Mutating a nanobody against the nitrogen regulatory protein P-II

The target was nitrogen regulatory protein P-II from Cyanophyceae: MQAVKRIEIVSDSVESHKIIKVLESVGVLNYTVIRNVIGKGVRGTNSGDLDMSMLENDYVIAFFLEEKTKSLVEKLKPVTKKFGGVCYISDAMAIHAVQSISS

The starting nanobody, numbered sequentially like the target, was: QVQLVESVGGLVQPGDSLRLSCAASGPGASSVPLAWFRQVPGKEREFVSHIGLTGVALYADSVEGRFTISRDSAKRTVYLQMNTLAPEDTAAYYCAALKPFALSYNSAADYDSWGQGTLVTVSS

This is the structural model for those sequences.
């Protein structure tokens, strides 16, 4: 087993593409994208905006080693600040961890 | 499993350019990040370059600025443009596909599918 970090990001479909490019740029190359999810957020009241429940949202989940955390957060901040979106980083244990070796 | 086939390499002079290609086929071939490694006999495989599914490229320090990795629009072929070749670039070059759930990208252990390799010789 190996200790890893998990990041979870909910955003609209336009922003998810930019998020995936950020992941790849820091070397986080295995991620899952779940498209066409319905998200209930607190972006305004949604009760006053007609597009919340009908918005096309994507859910991005990725796992990475702790050493990537700083560079990932730094590169994600401008993307999420400009377009909105929620990023959560948590601790996880990988059961099928790939051990890096020189061979 | 993804199948990978490299183009024929070659013998070139210092300062020359060479372009390698790698054709990927099989289930999921367009959905997996691809990389180039190289190996000098008696040494371990060395990371050269990686391209993600969005086209973002990563390079080893030794080749950055000289080599360019790219992938076609169908994501079935990856290319390595090698410019300003030097005798130190002489090696067998391998195309590789990243393991599912790999946590890094720059070690041979991160990859589970490999081409047969193609020889690039830069005369000294």
């Amino acid at each position: 087993m190996q200790a890893v970090k998990r990041i979870e990001i909910v955003s609209d479909s336009v922003e998810s593409h930019k998020i995936i490019k950020v992941l790849e740029s820091v070397g986080v190359l295995n991620y899952t994208v779940i498209r066409n999810v319905i998200g209930k957020g607190v972006r305004g009241t949604n009760s006053g905006d007609l597009d919340m429940s009908m918005l096309e949202n994507d859910y991005v989940i990725a796992f990475f080693l702790e050493e990537k955390t700083k560079s990932l957060v730094e590169k994600l901040k401008p993307v999420t600040k400009k377009f909105g979106g929620v990023c959560y980083i948590s601790d996880a244990m990988a059961i099928h961890a790939v051990q890096s070796i020189s061979s | 499993q993804v199948q990978l086939v490299e183009s024929v390499g070659g013998l070139v002079q210092p300062g020359d350019s060479l372009r390698l290609s790698c054709a990927a086929s099989g289930p999921g071939a367009s959905s997996v990040p691809l990389a180039w490694f190289r190996q000098v006999p008696g040494k371990e495989r060395e990371f050269v370059s990686h391209i993600g599914l969005t086209g973002v490229a990563l390079y080893a320090d030794s080749v950055e600025g000289r080599f360019t990795i790219s992938r076609d629009s169908a994501k079935r072929t990856v290319y390595l443009q090698m410019n300003t070749l030097a005798p130190e670039d002489t090696a067998a070059y391998y195309c590789a596909a990243l393991k599912p759930f790999a946590l890094s990208y720059n070690s041979a252990a991160d990859y589970d599918s490999w081409g047969q390799g193609t020889l690039v010789t830069v005369s000294s």

All structures and binding effects described here were computed rather than measured.

The first mutant put histidine in place of Pro100 in the nanobody's CDR3, and it scored about level with the starting design. Proline had only grazed target Asn30, and histidine found no lasting partner. The pose shifted without benefit, so the starting design remained the current lead.

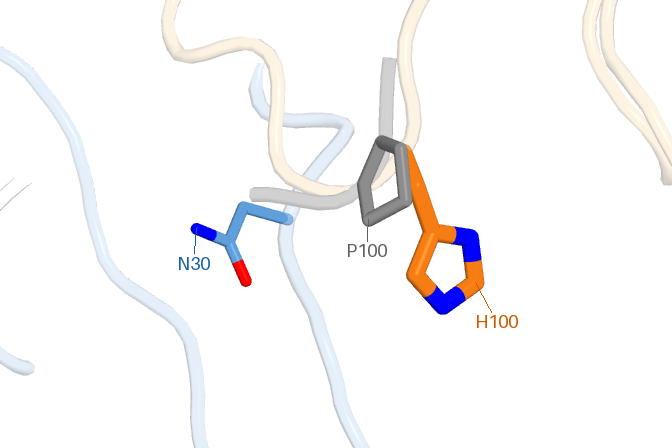
Histidine in place of Pro100 near target Asn30, with the old side chain gray, the new one orange and target residues blue. Dashes in these pictures mark polar contacts in a single prediction; the text goes by what most predictions agree on, which may be fewer bonds.

With aspartate in place of Thr54 in CDR2, plus tyrosine for Ser104 and methionine for Ser107 in CDR3, the modelled interaction got much weaker. No reliable pose emerged. Neither serine had held a steady contact, but Thr54 had packed against a target helix at Ile20, Lys21 and Glu24, hydrogen bonding to the latter two. Aspartate may have been repelled by Glu24, though that mutation was not tested alone.

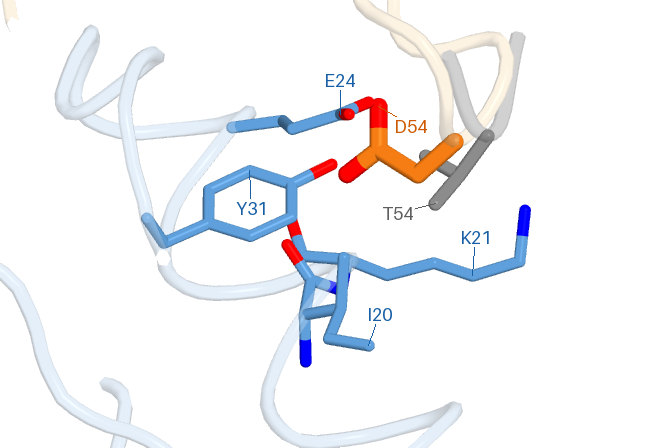
Aspartate in place of Thr54, overlaid on the earlier pose, with target Ile20, Lys21, Glu24 and Tyr31.

Tryptophan in place of His50 in CDR2, with valine for Ala102 and threonine for Ser107 in CDR3, scored below the current lead. His50 had rested on target Leu29, and Ala102 had brushed target Asn30 and Val98. Larger side chains may have crowded these spots, but the mutant's placement was too uncertain to tell.

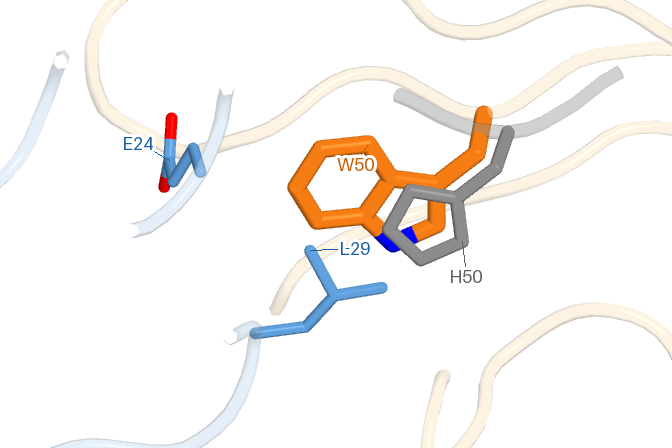
Tryptophan in place of His50, with target Glu24 and Leu29.

Next came tyrosine in place of Thr54, with tryptophan for Phe101 and proline for Ala108 in CDR3. This mutant was expected to be a stronger binder and became the current lead. Tyr54 gave up target Lys21 but reached His17, still packing on Ile20 and Glu24 and keeping a backbone hydrogen bond to Glu24. Trp101 packed on target Asn30 and made a backbone hydrogen bond with it, where phenylalanine had hardly touched. Pro108, like alanine, had no steady contact. The broader rings plausibly helped, although their shares could not be separated.

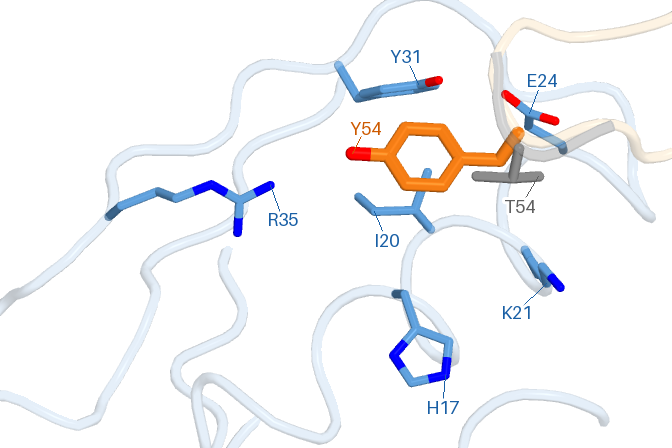
Tyrosine in place of Thr54, with target His17, Ile20, Lys21, Glu24, Tyr31 and Arg35.

Proline in place of Tyr54, alanine for neighboring Gly55 and arginine for Tyr105 in CDR3 were together computed to be highly unfavorable. The mutant could not be docked with confidence. It had lost both the ring on the target helix and the ring lying over target Gly27 and Leu29. Proline also lacks an amide hydrogen, which may have disrupted backbone bonding to target Glu24.

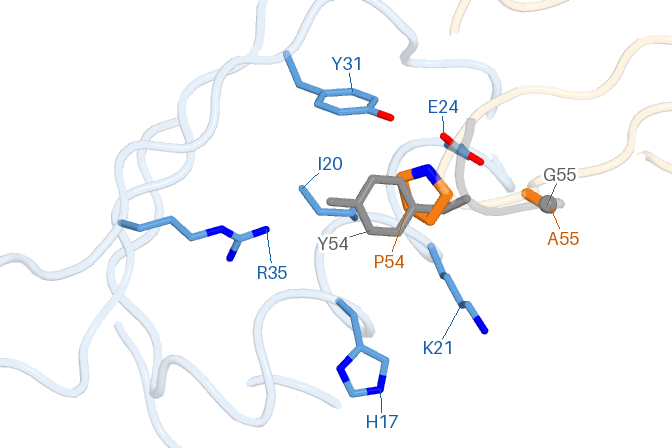
Proline and alanine in place of Tyr54 and Gly55, overlaid on the earlier pose, near target His17, Ile20, Lys21 and Glu24.

The modelled interaction got weaker with phenylalanine in place of Tyr54, asparagine for Trp101 and phenylalanine for Leu103 in CDR3. Phe54 kept the helix contacts and added target Tyr31. Phe103 retained leucine's target partners Val4, Phe63 and Leu65, and added Gln2 and Ala94. Asn101, however, lost the packing and hydrogen bond at target Asn30. That loss may have outweighed the additions.

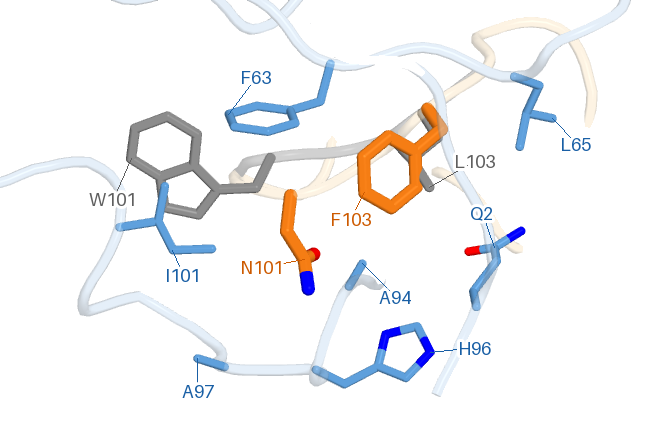
Phenylalanine in place of Leu103 and asparagine in place of Trp101, near target Gln2, Phe63, Leu65, Ala94 and His96.

A CDR3 mutant with serine in place of Pro100, tryptophan for Leu103 and glycine for Asp112 scored above the current lead and replaced it. Trp103 covered target Val4, Phe63, Phe64, Leu65, Ala94 and Ala97, a hydrophobic patch well suited to its broad ring. Ser100 only skimmed target Asn30, and position 112 still had no steady contact. The backbone hydrogen bond to Asn30 passed from the nanobody's Trp101 to Ala102, while His50 and Tyr54 stopped packing on target Leu29 and Glu24, respectively. Tryptophan was the likeliest contributor, but was not isolated here.

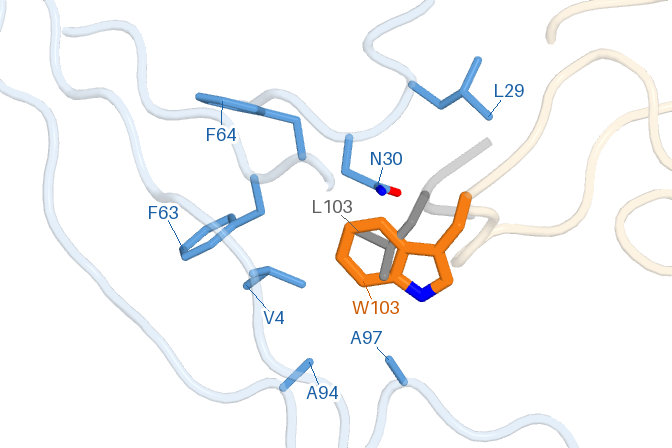
Tryptophan in place of Leu103, near target Val4, Phe63, Phe64, Ala94 and Ala97.

Tyrosine in place of Leu98 in CDR3 was computed to be unfavorable. Both side chains packed on target Leu29, and the nanobody's His50 even regained its contact there. The contacts did not explain the decline.

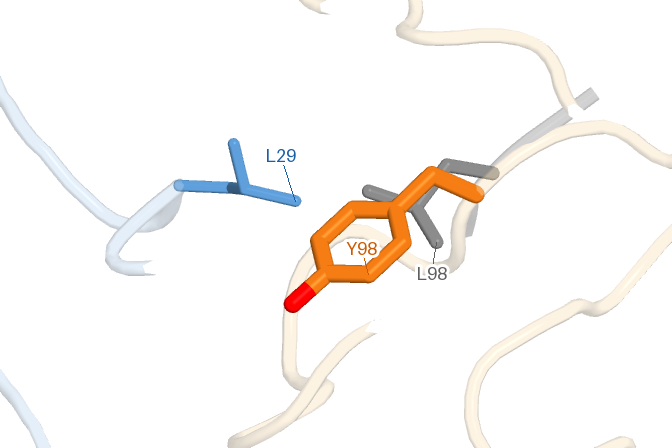
Tyrosine in place of Leu98, beside target Leu29.

Arginine in place of Tyr54, on its own, scored far below the current lead and left no dependable pose. Tyrosine had lain against target His17 and Ile20. A flexible, positively charged side chain was probably a poor substitute on that partly hydrophobic surface, close to target Lys21, even with acidic Glu24 nearby.

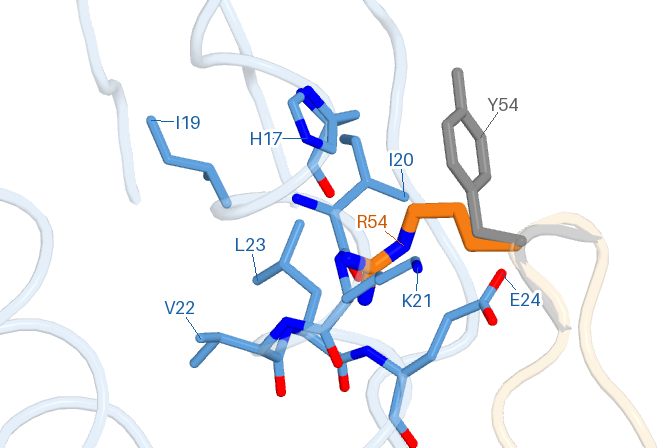
Arginine in place of Tyr54, overlaid on the earlier pose, near target His17, Ile20, Lys21 and Glu24.

With asparagine in place of Gly52 in CDR2, the nanobody was expected to be a much weaker binder. Glycine had made only glancing contact with target Glu24, yet the mutant had no convincing placement. The loop may have needed glycine's small size or backbone freedom to approach the helix.

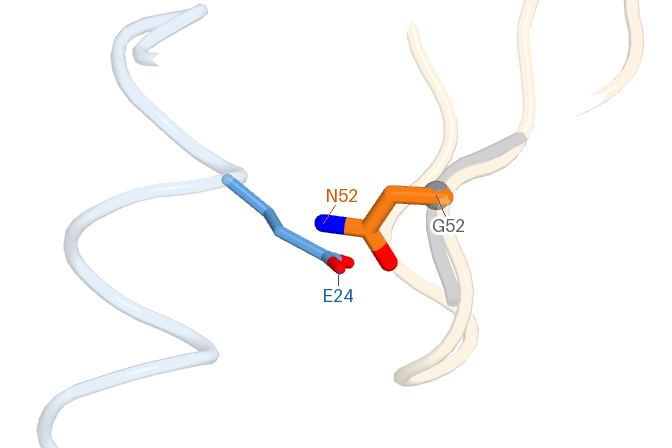
Asparagine in place of Gly52, overlaid on the earlier pose, beside target Glu24.

Methionine in place of Leu53 and valine for Leu58 in CDR2, with threonine for Lys99 in CDR3, made the modelled interaction far weaker. Leu53 had formed a backbone hydrogen bond with target Glu24, while Leu58 had lightly touched target Glu24, Ser25 and Gly27, and Lys99 had grazed target Gln99. With no trustworthy pose, the cause stayed unclear.

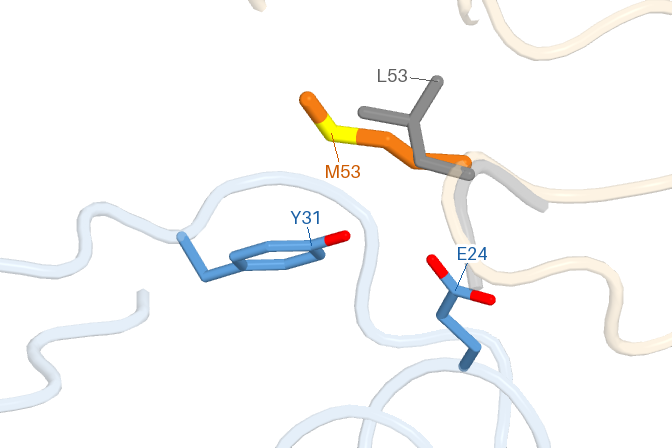
Methionine in place of Leu53, with target Glu24 and Tyr31.

Another mutant combined leucine in place of Tyr54, serine for Gly55 and phenylalanine for Tyr105, and it scored far below the current lead. Leu54 still packed along the helix, and Ser55, like glycine, scarcely met target Glu24. But the nanobody's Val56 lost its backbone hydrogen bond to Glu24, and Phe105 kept target Gly27 while losing Leu29. Conservative-looking mutations had apparently loosened both loops.

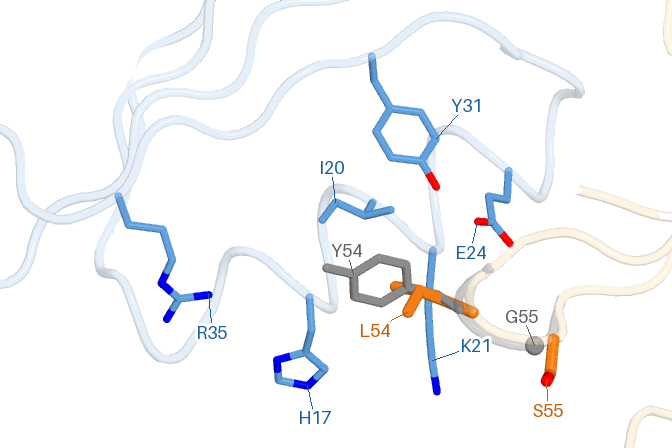
Leucine and serine in place of Tyr54 and Gly55, near target His17, Ile20, Lys21 and Glu24.

Histidine in place of Ser104 was computed to be favorable, and this single mutation was carried into the current lead. Serine had only brushed target Leu29, whereas histidine also came lightly against Leu65 and Glu67. The nanobody's Trp101 now packed on target His96. The polar ring may have suited this border between hydrophobic and acidic residues, or helped settle CDR3.

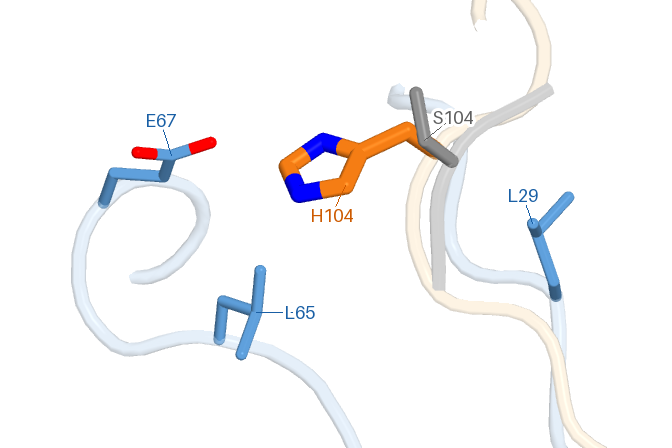
Histidine in place of Ser104, with target Leu29, Leu65 and Glu67.

Proline in place of Gly52, methionine for Leu53 and asparagine for Ser100 gave a mutant expected to bind much more weakly. No credible pose was found. Gly52 and Leu53 had sat by target Glu24, and Ser100 had barely reached target Asn30. The result fitted a need for glycine at 52, though the other mutations could also have contributed.

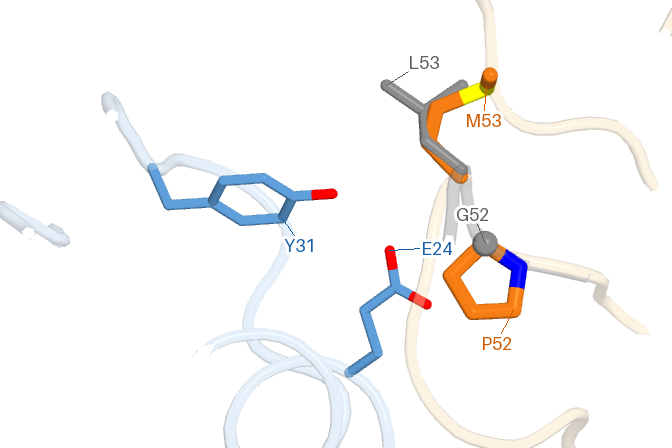
Methionine and proline in place of Leu53 and Gly52, overlaid on the earlier pose, with target Glu24 and Tyr31.

When histidine was put in place of Trp103, the modelled interaction weakened sharply. Histidine gained a hydrogen bond to target Asn30 and kept Leu65, but lost Val4, Phe63, Phe64 and Ala94. As the only mutation, it showed how much this position mattered, and suggested that a polar bond could not replace broad hydrophobic packing.

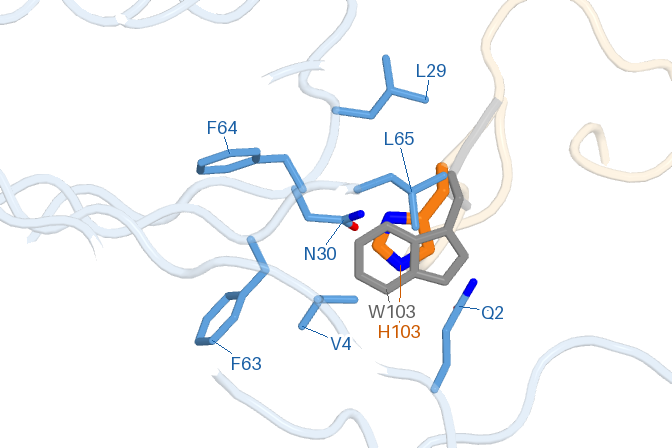
Histidine in place of Trp103, near target Val4, Asn30, Phe63, Phe64 and Leu65.

Threonine in place of Tyr54 and phenylalanine for Trp101, both starting residues, were combined with tyrosine for Trp103, and the mutant scored below the current lead. Thr54 recovered its hydrogen bonds to the helix but lost target Tyr31, and the nanobody's Val56 lost its bond to target Glu24. Phe101 kept target His96. Tyr103 packed on target Val4, Leu65 and His96, leaving Phe63, Phe64 and Ala94, so thinner coverage of the patch probably contributed.

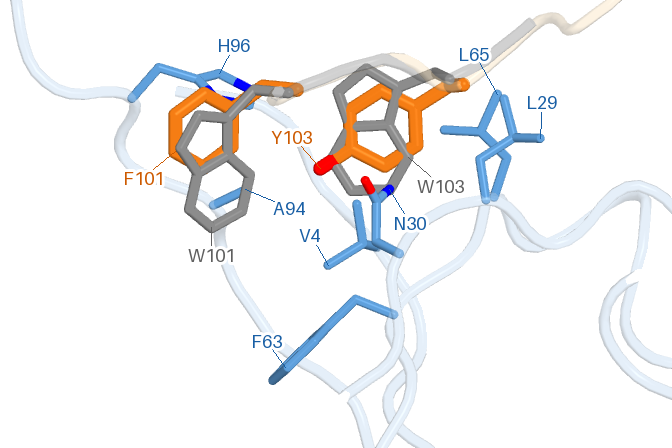
Tyrosine in place of Trp103 and phenylalanine in place of Trp101, near target Val4, Phe63, Leu65, Ala94 and His96.

Phenylalanine in place of Tyr54, arginine for Trp103 and histidine for Tyr105 were computed to be strongly unfavorable, and the pose was unresolved. The original rings had packed on the target's helix, hydrophobic patch and Gly27–Leu29 loop, respectively. A charge on the patch was a plausible culprit, though not a proven one.

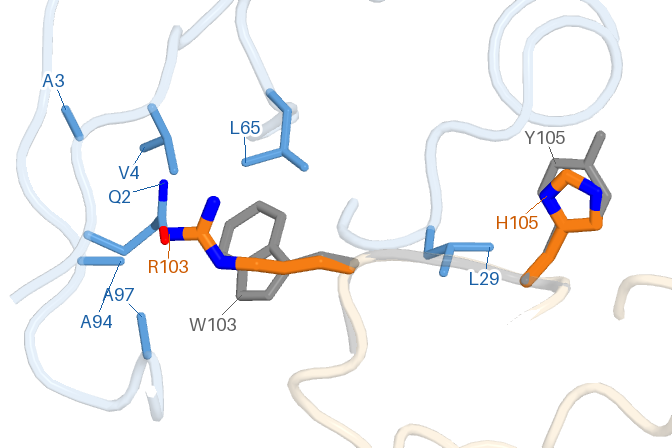
Arginine and histidine in place of Trp103 and Tyr105, overlaid on the earlier pose, near target Val4, Leu29, Leu65 and Ala94.

The best design overall was the His104 mutant, which also carried Tyr54, Ser100, Trp101, Trp103, Pro108 and Gly112. It scored far above the starting nanobody, with a moderately confident predicted interface.

Its sequence was: QVQLVESVGGLVQPGDSLRLSCAASGPGASSVPLAWFRQVPGKEREFVSHIGLYGVALYADSVEGRFTISRDSAKRTVYLQMNTLAPEDTAAYYCAALKSWAWHYNSPADYGSWGQGTLVTVSS

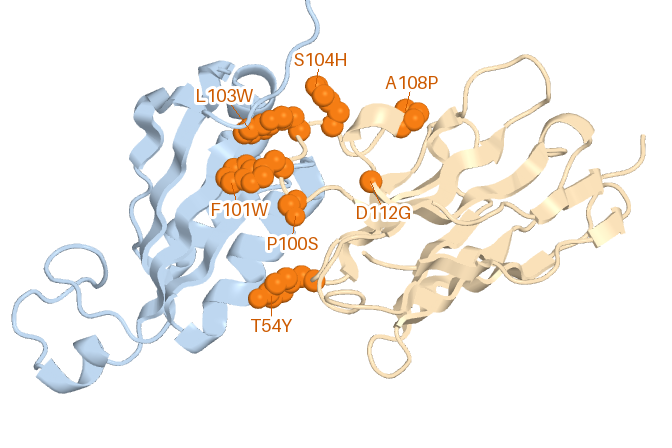
The final complex, with the target pale blue, the nanobody pale orange and side chains that differ from the start as orange spheres.

The predictions favored a nanobody gripping this target with both CDR2 and CDR3. In CDR2, they favored tyrosine at 54 against target His17, Ile20 and Tyr31, glycine at 52, and backbone hydrogen bonds from Leu53, Tyr54 and Val56 to target Glu24. In CDR3, they favored tryptophan at 103 across the hydrophobic patch around target Val4, Phe63 and Leu65, with Leu98 and Tyr105 on target Leu29. An aromatic ring at 101 by target His96, the Ala102 backbone bond to target Asn30 and histidine at 104 completed the interface. The predictions argued against replacing Gly52, placing a charge at 54, putting tyrosine at 98, or using a smaller or more polar side chain at 103.